The target was the protein component of ribonuclease P from Bacillales, with the sequence: MMKKRYRIKKEKDFKLMFKRGKSYANRQFVVYLRQNDEIPHLRLGISVSKRLGNAVKRNQIKRRIRAFYQLHKTELKPREYVVIARNPVKDMNYHEMEKSLLHVLKIAKCIK

The starting design was a 72-residue minibinder with the sequence: MPFIKFDLGKPFSPEQKAEYRRLSREYRVYTRRLLNWPDGSERYRREMERFQDAWDRFISKVWALADEAAAQ

Structure prediction before any mutation:
Amino acid sequence: MMKKRYRIKKEKDFKLMFKRGKSYANRQFVVYLRQNDEIPHLRLGISVSKRLGNAVKRNQIKRRIRAFYQLHKTELKPREYVVIARNPVKDMNYHEMEKSLLHVLKIAKCIK
Amino acid sequence: MPFIKFDLGKPFSPEQKAEYRRLSREYRVYTRRLLNWPDGSERYRREMERFQDAWDRFISKVWALADEAAAQ
């Protein structure tokens, strides 16, 4: 389970990311990112639309994205990330999600 | 305006670039309106849901343009 210090949950932090962040998209995800020199590690916010499913399904998607970031955190640049799951994600398993997340993060130049 | 960078594959035609710019302008106008509301306001929360819908429509239309480009 990802610790609270690694999470973005406040409306103001999401709003700041949407206002000032750079964003990158593939067909499955959009990733917003910002540099934050005040923290020595990544922070992660996740947005999953109600269109992707019920609360159980949306929480499953969120848990898989958090698991991806936990597994890869030493390989990712220490930035603030907001990950937005698009509709195709509802039909993906973890391996498919991992490949797609790595793909969009390479576009964003977030791999060390 | 947040600049969204897409991995689109094939280049867009001039007509597709024009449509992308038009869609981006519509999205940017809506985003600017949303982001000017105070945090925690009832209006901001209501508009955030509408923003998510508009955002997804914009992204879907961009990928529709990419599908057209790939088919040419």

The site comprised a target helix bearing Lys15 and Phe18, a sheet presenting Ser23, Ala25, Val30 and Ile84, and the basic loop residues Arg27 and Arg86. The binder met it with two helices, their connecting loop and an N-terminal segment that paired with a target strand. All structures and binding outcomes described here were computational estimates, and none was measured.

## Design 1: I59V

Ile59, in the binder's second helix, lay against target Arg86 and was shortened to valine. The variant was predicted to bind about as well as the start, which remained the working design. Valine still reached Arg86, although binder Asp56 lost its salt bridge to target Arg51.

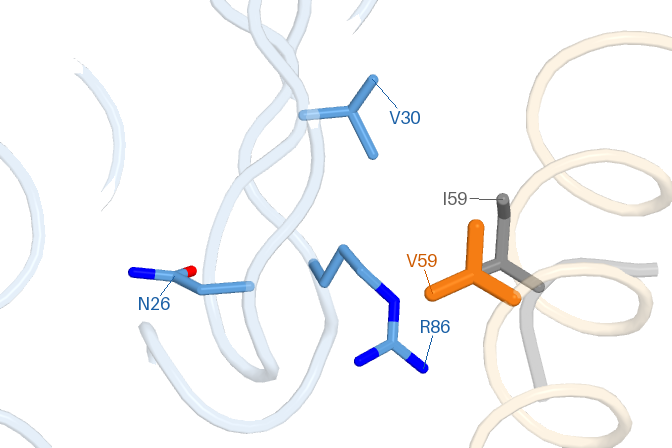
I59V, with the old side chain in gray, the new in orange, and target Asn26, Val30 and Arg86 in blue. Dashes in these pictures mark polar contacts in a single prediction; the description keeps to bonds found in a majority of the models.

## Design 2: F51K

Lysine replaced Phe51, a second-helix residue resting on target Phe18. Engagement with the target likely faded. No reliable binding mode emerged, but a charge may have been poorly accommodated in these nonpolar surroundings.

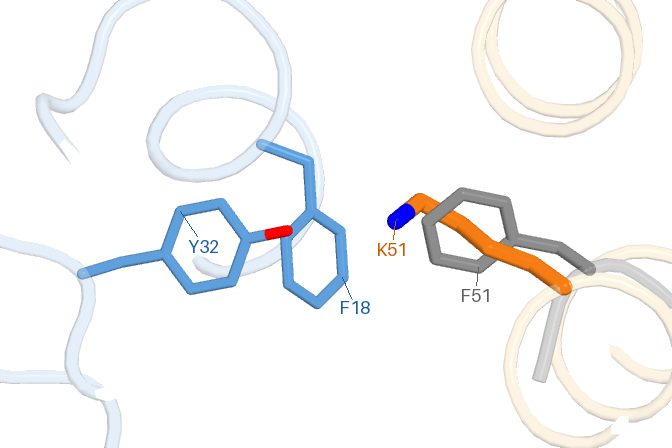
F51K beside target Phe18 and Tyr32.

## Design 3: M48K

Met48, one turn earlier, also touched target Phe18 and was changed to lysine. Predicted binding was essentially unchanged. Lysine found no lasting partner and binder Phe51 lost contact with Phe18, while binder Asp53 reached target Arg51, perhaps in compensation.

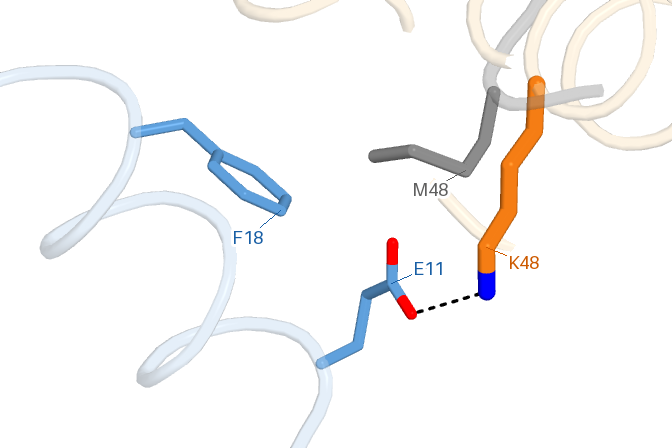
M48K with target Glu11 and Phe18.

## Design 4: F3L and I59D

Phe3, whose backbone hydrogen-bonded to target Ser23, became leucine, and Ile59, against target Arg86, became aspartate. The variant was expected to bind far less avidly than the working design. It could not be placed reliably on the target. Burying aspartate may have been costly despite the nearby arginine, but neither mutation was tested alone.

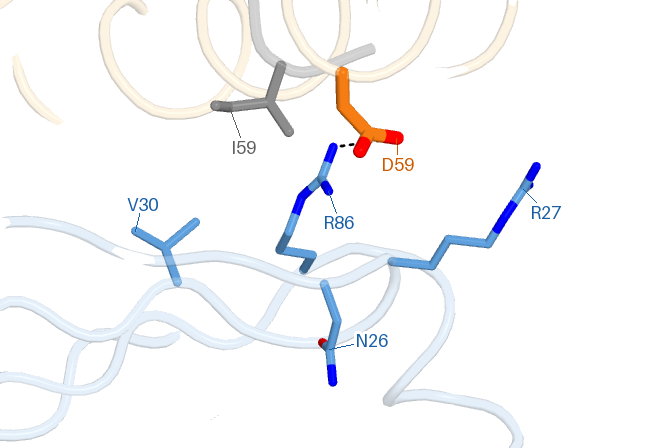
I59D among target Asn26, Arg27, Val30 and Arg86.

## Design 5: D67W

Asp67, late in the second helix, formed a salt bridge with target Arg27 and was exchanged for tryptophan. Engagement likely weakened. The modelled arrangement was uncertain, although loss of the charge pair offered a plausible cause.

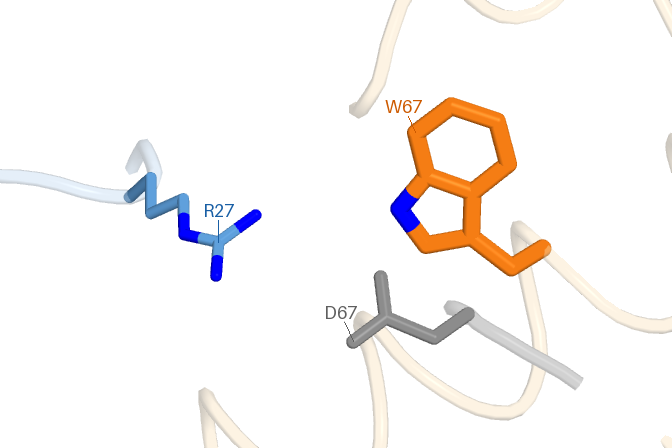
D67W next to target Arg27.

## Design 6: Q52L and W63F

In the second helix, leucine replaced Gln52, which grazed target Ser47, and phenylalanine replaced Trp63, which lay against target Asn26 and Arg27 and hydrogen-bonded to the Asn26 backbone. The variant showed far better predicted binding and became the working design. Leu52 nestled against target Ser47, Ser49 and Ile84, while Phe63 kept both neighbours without the hydrogen bond. The added leucine packing may explain the gain, but the two contributions were not separated.

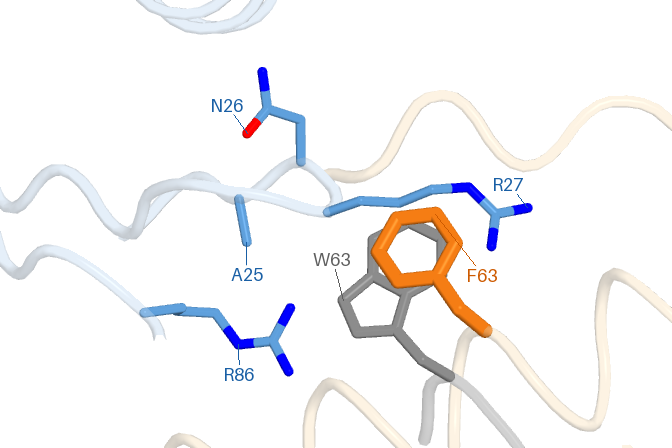
W63F with target Ala25, Asn26, Arg27 and Arg86.

## Design 7: L52W

Leu52, seated against target Ser47, Ser49 and Ile84, was enlarged to tryptophan. The variant was likely to bind far less avidly than the working design. Tryptophan reached target Phe18 and hydrogen-bonded to Ser47, but the Ser49 contact disappeared, as did that between binder Leu34 and Phe18. The ring was probably too bulky for this spot.

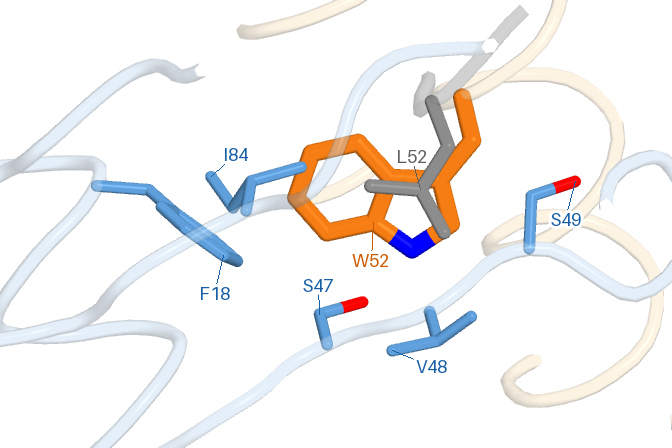
L52W among target Phe18, Ser47, Ser49 and Ile84.

## Design 8: W55V

Valine replaced Trp55 of the second helix, which covered target Ser23, Val30 and Tyr32 and hydrogen-bonded to the last. Engagement likely intensified, and the mutation was carried forward. Valine only brushed Val30 and Tyr32, so the contacts did not explain the gain; relief of crowding was one possibility.

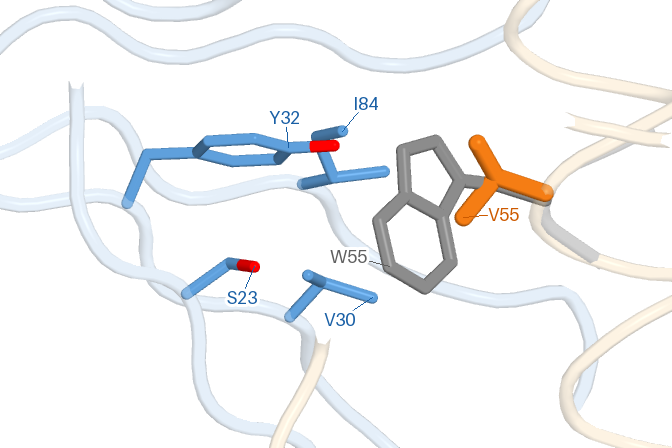
W55V facing target Ser23, Val30, Tyr32 and Ile84.

## Design 9: F63Y

Phe63, against target Asn26 and Arg27, was converted to tyrosine. The variant showed similar computed binding. Both contacts persisted, suggesting that the ring sufficed and the hydroxyl added little.

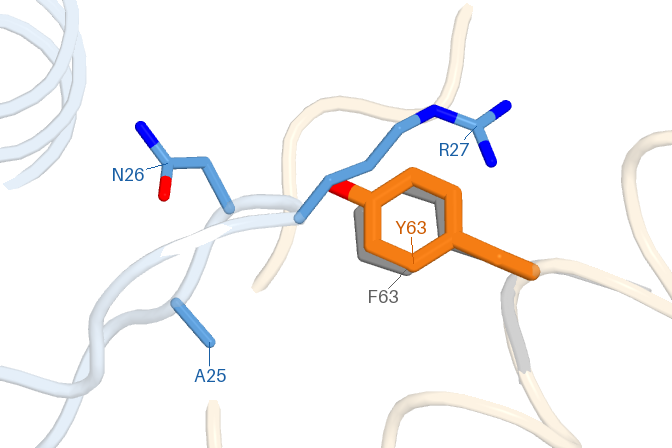
F63Y with target Ala25, Asn26 and Arg27.

## Design 10: F51D

Phe51, still on target Phe18, was changed to aspartate. The variant was predicted to bind less avidly than the working design. Aspartate made no consistent contact, and binder Leu34 and Leu35 parted from target Phe18 and Lys15, respectively. With both charges disfavoured, position 51 probably needed a hydrophobic residue to support the surrounding packing.

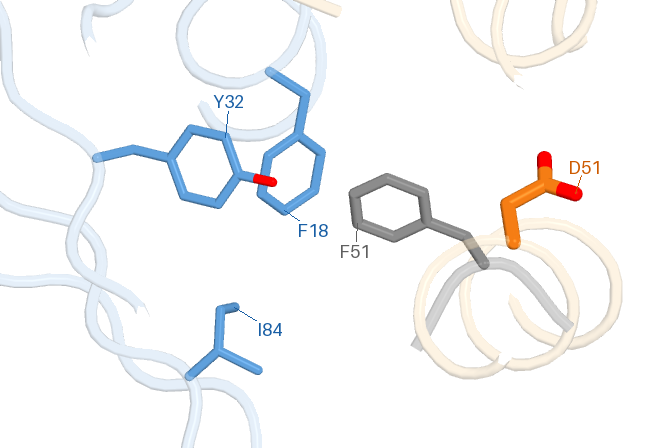
F51D near target Phe18, Tyr32 and Ile84.

## Design 11: L35Q

Glutamine replaced Leu35, which lay along target Lys15 and Lys19 at the end of the first helix. Engagement likely remained steady. Glutamine retained both contacts and hydrogen-bonded to the Lys15 backbone, consistent with a partly exposed position that tolerated polarity.

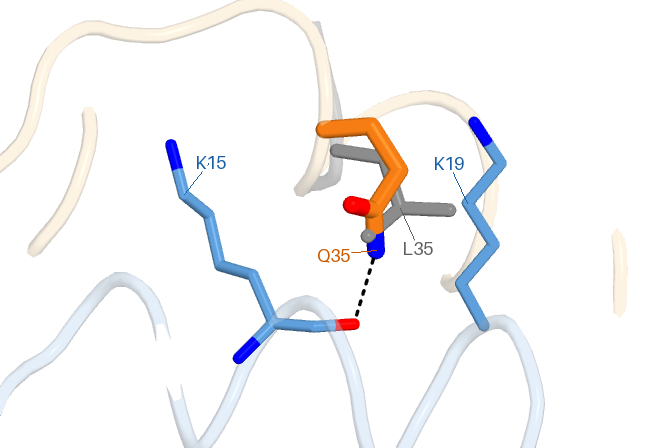
L35Q beside target Lys15 and Lys19.

## Design 12: F3Y

Phe3 of the N-terminal segment, hydrogen-bonded through its backbone to target Ser23, became tyrosine. Modelled binding was about the same. Tyrosine only skimmed Ser23, and binder Thr31 gained contact with target Phe18. The ring at position 3 seemed peripheral to the interface.

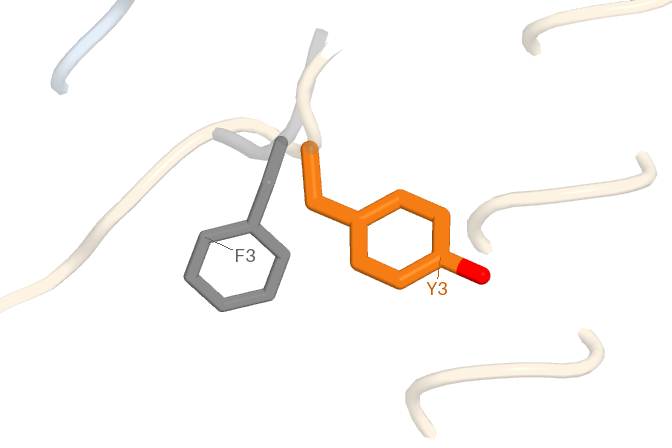
F3Y, with no target residue near enough to be drawn.

## Design 13: K5N

Lys5, which touched target Tyr24 and paired its backbone with target Ser23 and Ala25, was changed to asparagine. The variant was likely to bind about as well as the working design. Asparagine preserved these interactions and added a hydrogen bond to the Ser23 backbone. Main-chain pairing probably mattered more than the side chain.

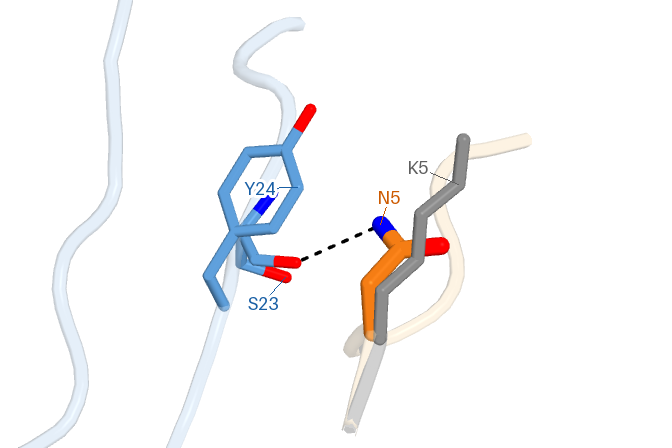
K5N alongside target Ser23 and Tyr24.

## Design 14: G40S and Y44F

Serine replaced loop residue Gly40, whose backbone hydrogen-bonded to target Glu11, and phenylalanine replaced Tyr44, which met target Glu11 and Lys15 from the second helix. Engagement likely held steady. Ser40 scarcely reached Glu11, whereas Phe44 kept both contacts, suggesting that the lost bond and the tyrosine hydroxyl were dispensable.

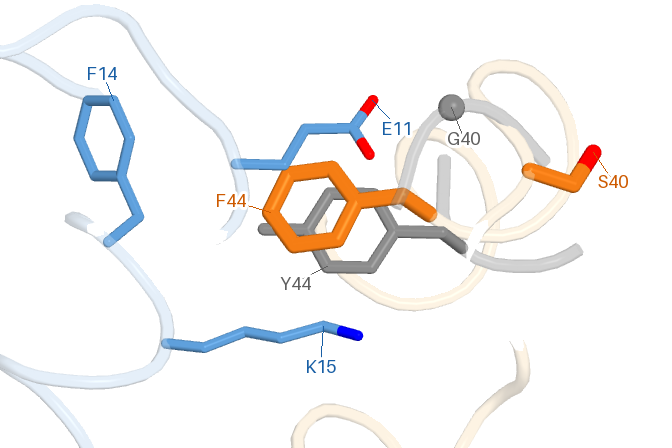
G40S and Y44F with target Glu11, Phe14 and Lys15.

## Design 15: W37A

Trp37, in the connecting loop, made only a backbone hydrogen bond to target Lys15 and was trimmed to alanine. The variant showed better predicted binding and became the working design. That bond survived, and the backbone of binder Leu35 formed another to Lys15. Removing the large ring may have let the loop settle more favourably.

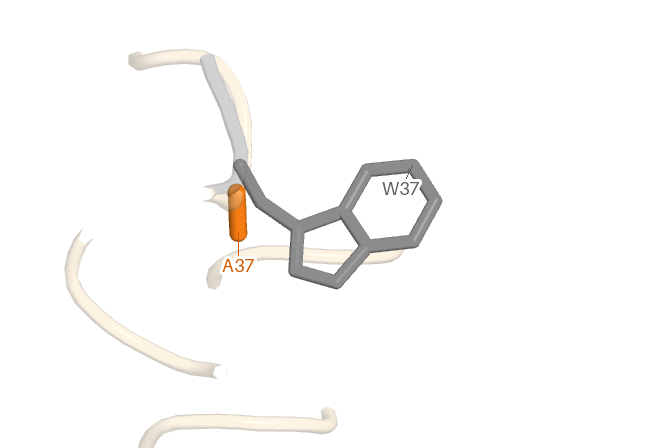
W37A, with no target residue close enough to appear.

## Design 16: Y27F and L34V

In the first helix, Tyr27, hydrogen-bonded to target Tyr32, became phenylalanine, and Leu34, against target Phe18, became valine. The variant was expected to bind about as avidly as the working design. Both new residues made only marginal contact, so the original interactions were probably not essential.

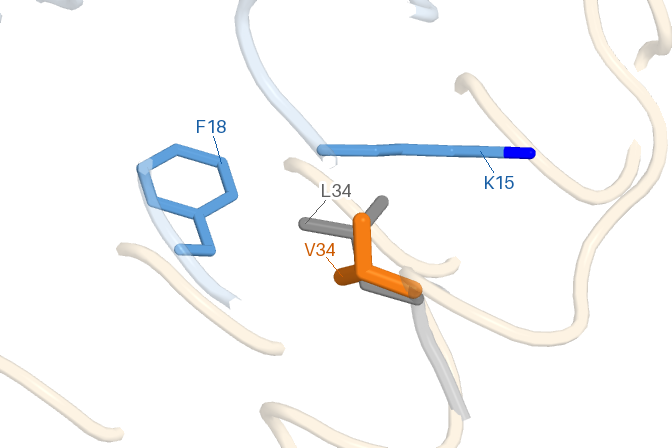
L34V near target Lys15 and Phe18.

## Design 17: I59V

Ile59, now touching target Ala25, Val30 and Arg86, was again shortened to valine. Engagement likely strengthened, and the mutation was kept. Valine retained Ala25 and Arg86 but released Val30. Because the same mutation had been neutral in design 1, the intervening changes may have left less room for isoleucine.

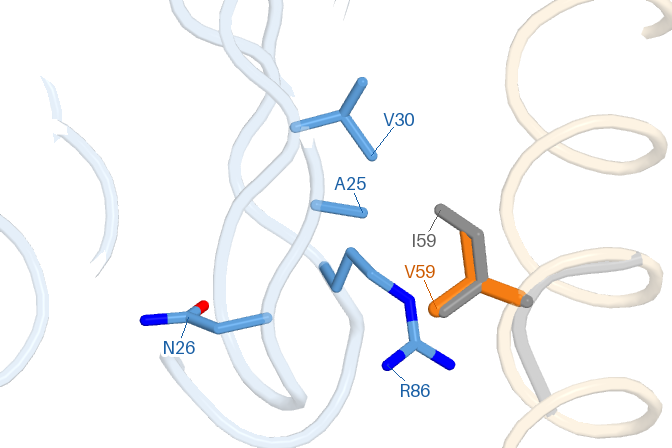
I59V among target Ala25, Asn26, Val30 and Arg86.

## Design 18: P2E and L35Q

Glutamate replaced Pro2, which touched target Arg20, and glutamine replaced Leu35, against target Lys15 and Lys19. Predicted binding was little changed. Glutamate formed no stable pair with the arginine, perhaps because the terminus was mobile, while glutamine again kept both lysine contacts.

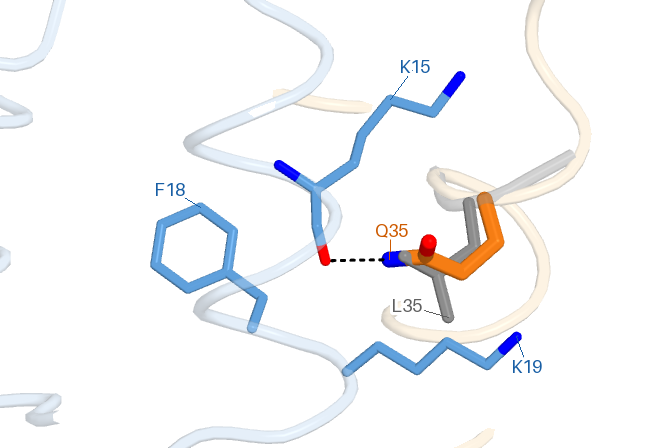
L35Q with target Lys15, Phe18 and Lys19.

## Interface preferences

The best design overall was design 17, which carried W37A, Q52L, W55V, I59V and W63F and was predicted to bind far better than the start. Its sequence was: MPFIKFDLGKPFSPEQKAEYRRLSREYRVYTRRLLNAPDGSERYRREMERFLDAVDRFVSKVFALADEAAAQ

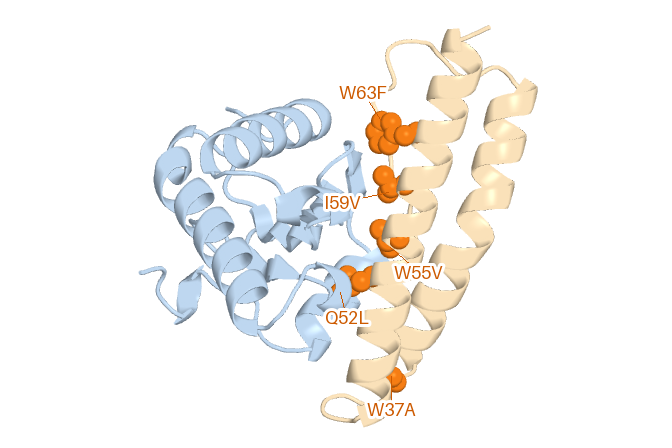
The final complex, with the target in pale blue, the binder in pale orange and side chains differing from the start as orange spheres.

The predictions favoured a hydrophobic face of carefully limited bulk on the binder's second helix: Phe51 against target Phe18 and Ile84, leucine at 52 against target Ser47, Ser49 and Ile84, valines at 55 and 59, and phenylalanine or tyrosine at 63. Acidic residues complemented the basic rim, with binder Asp53, Asp56 and Asp67 pairing with target Arg51, Arg86 and Arg27, respectively, although only Asp67 was tested. Binder positions 5 and 37 contributed mainly through their backbones, and position 35 accepted leucine or glutamine.

The predictions disfavoured either charge at binder position 51 and tryptophan at 37, 52, 55 or 67, and they cast doubt on aspartate at 59. Extra hydrogen bonds did not reliably help, and a side chain that fitted the available space was often preferred to a larger one.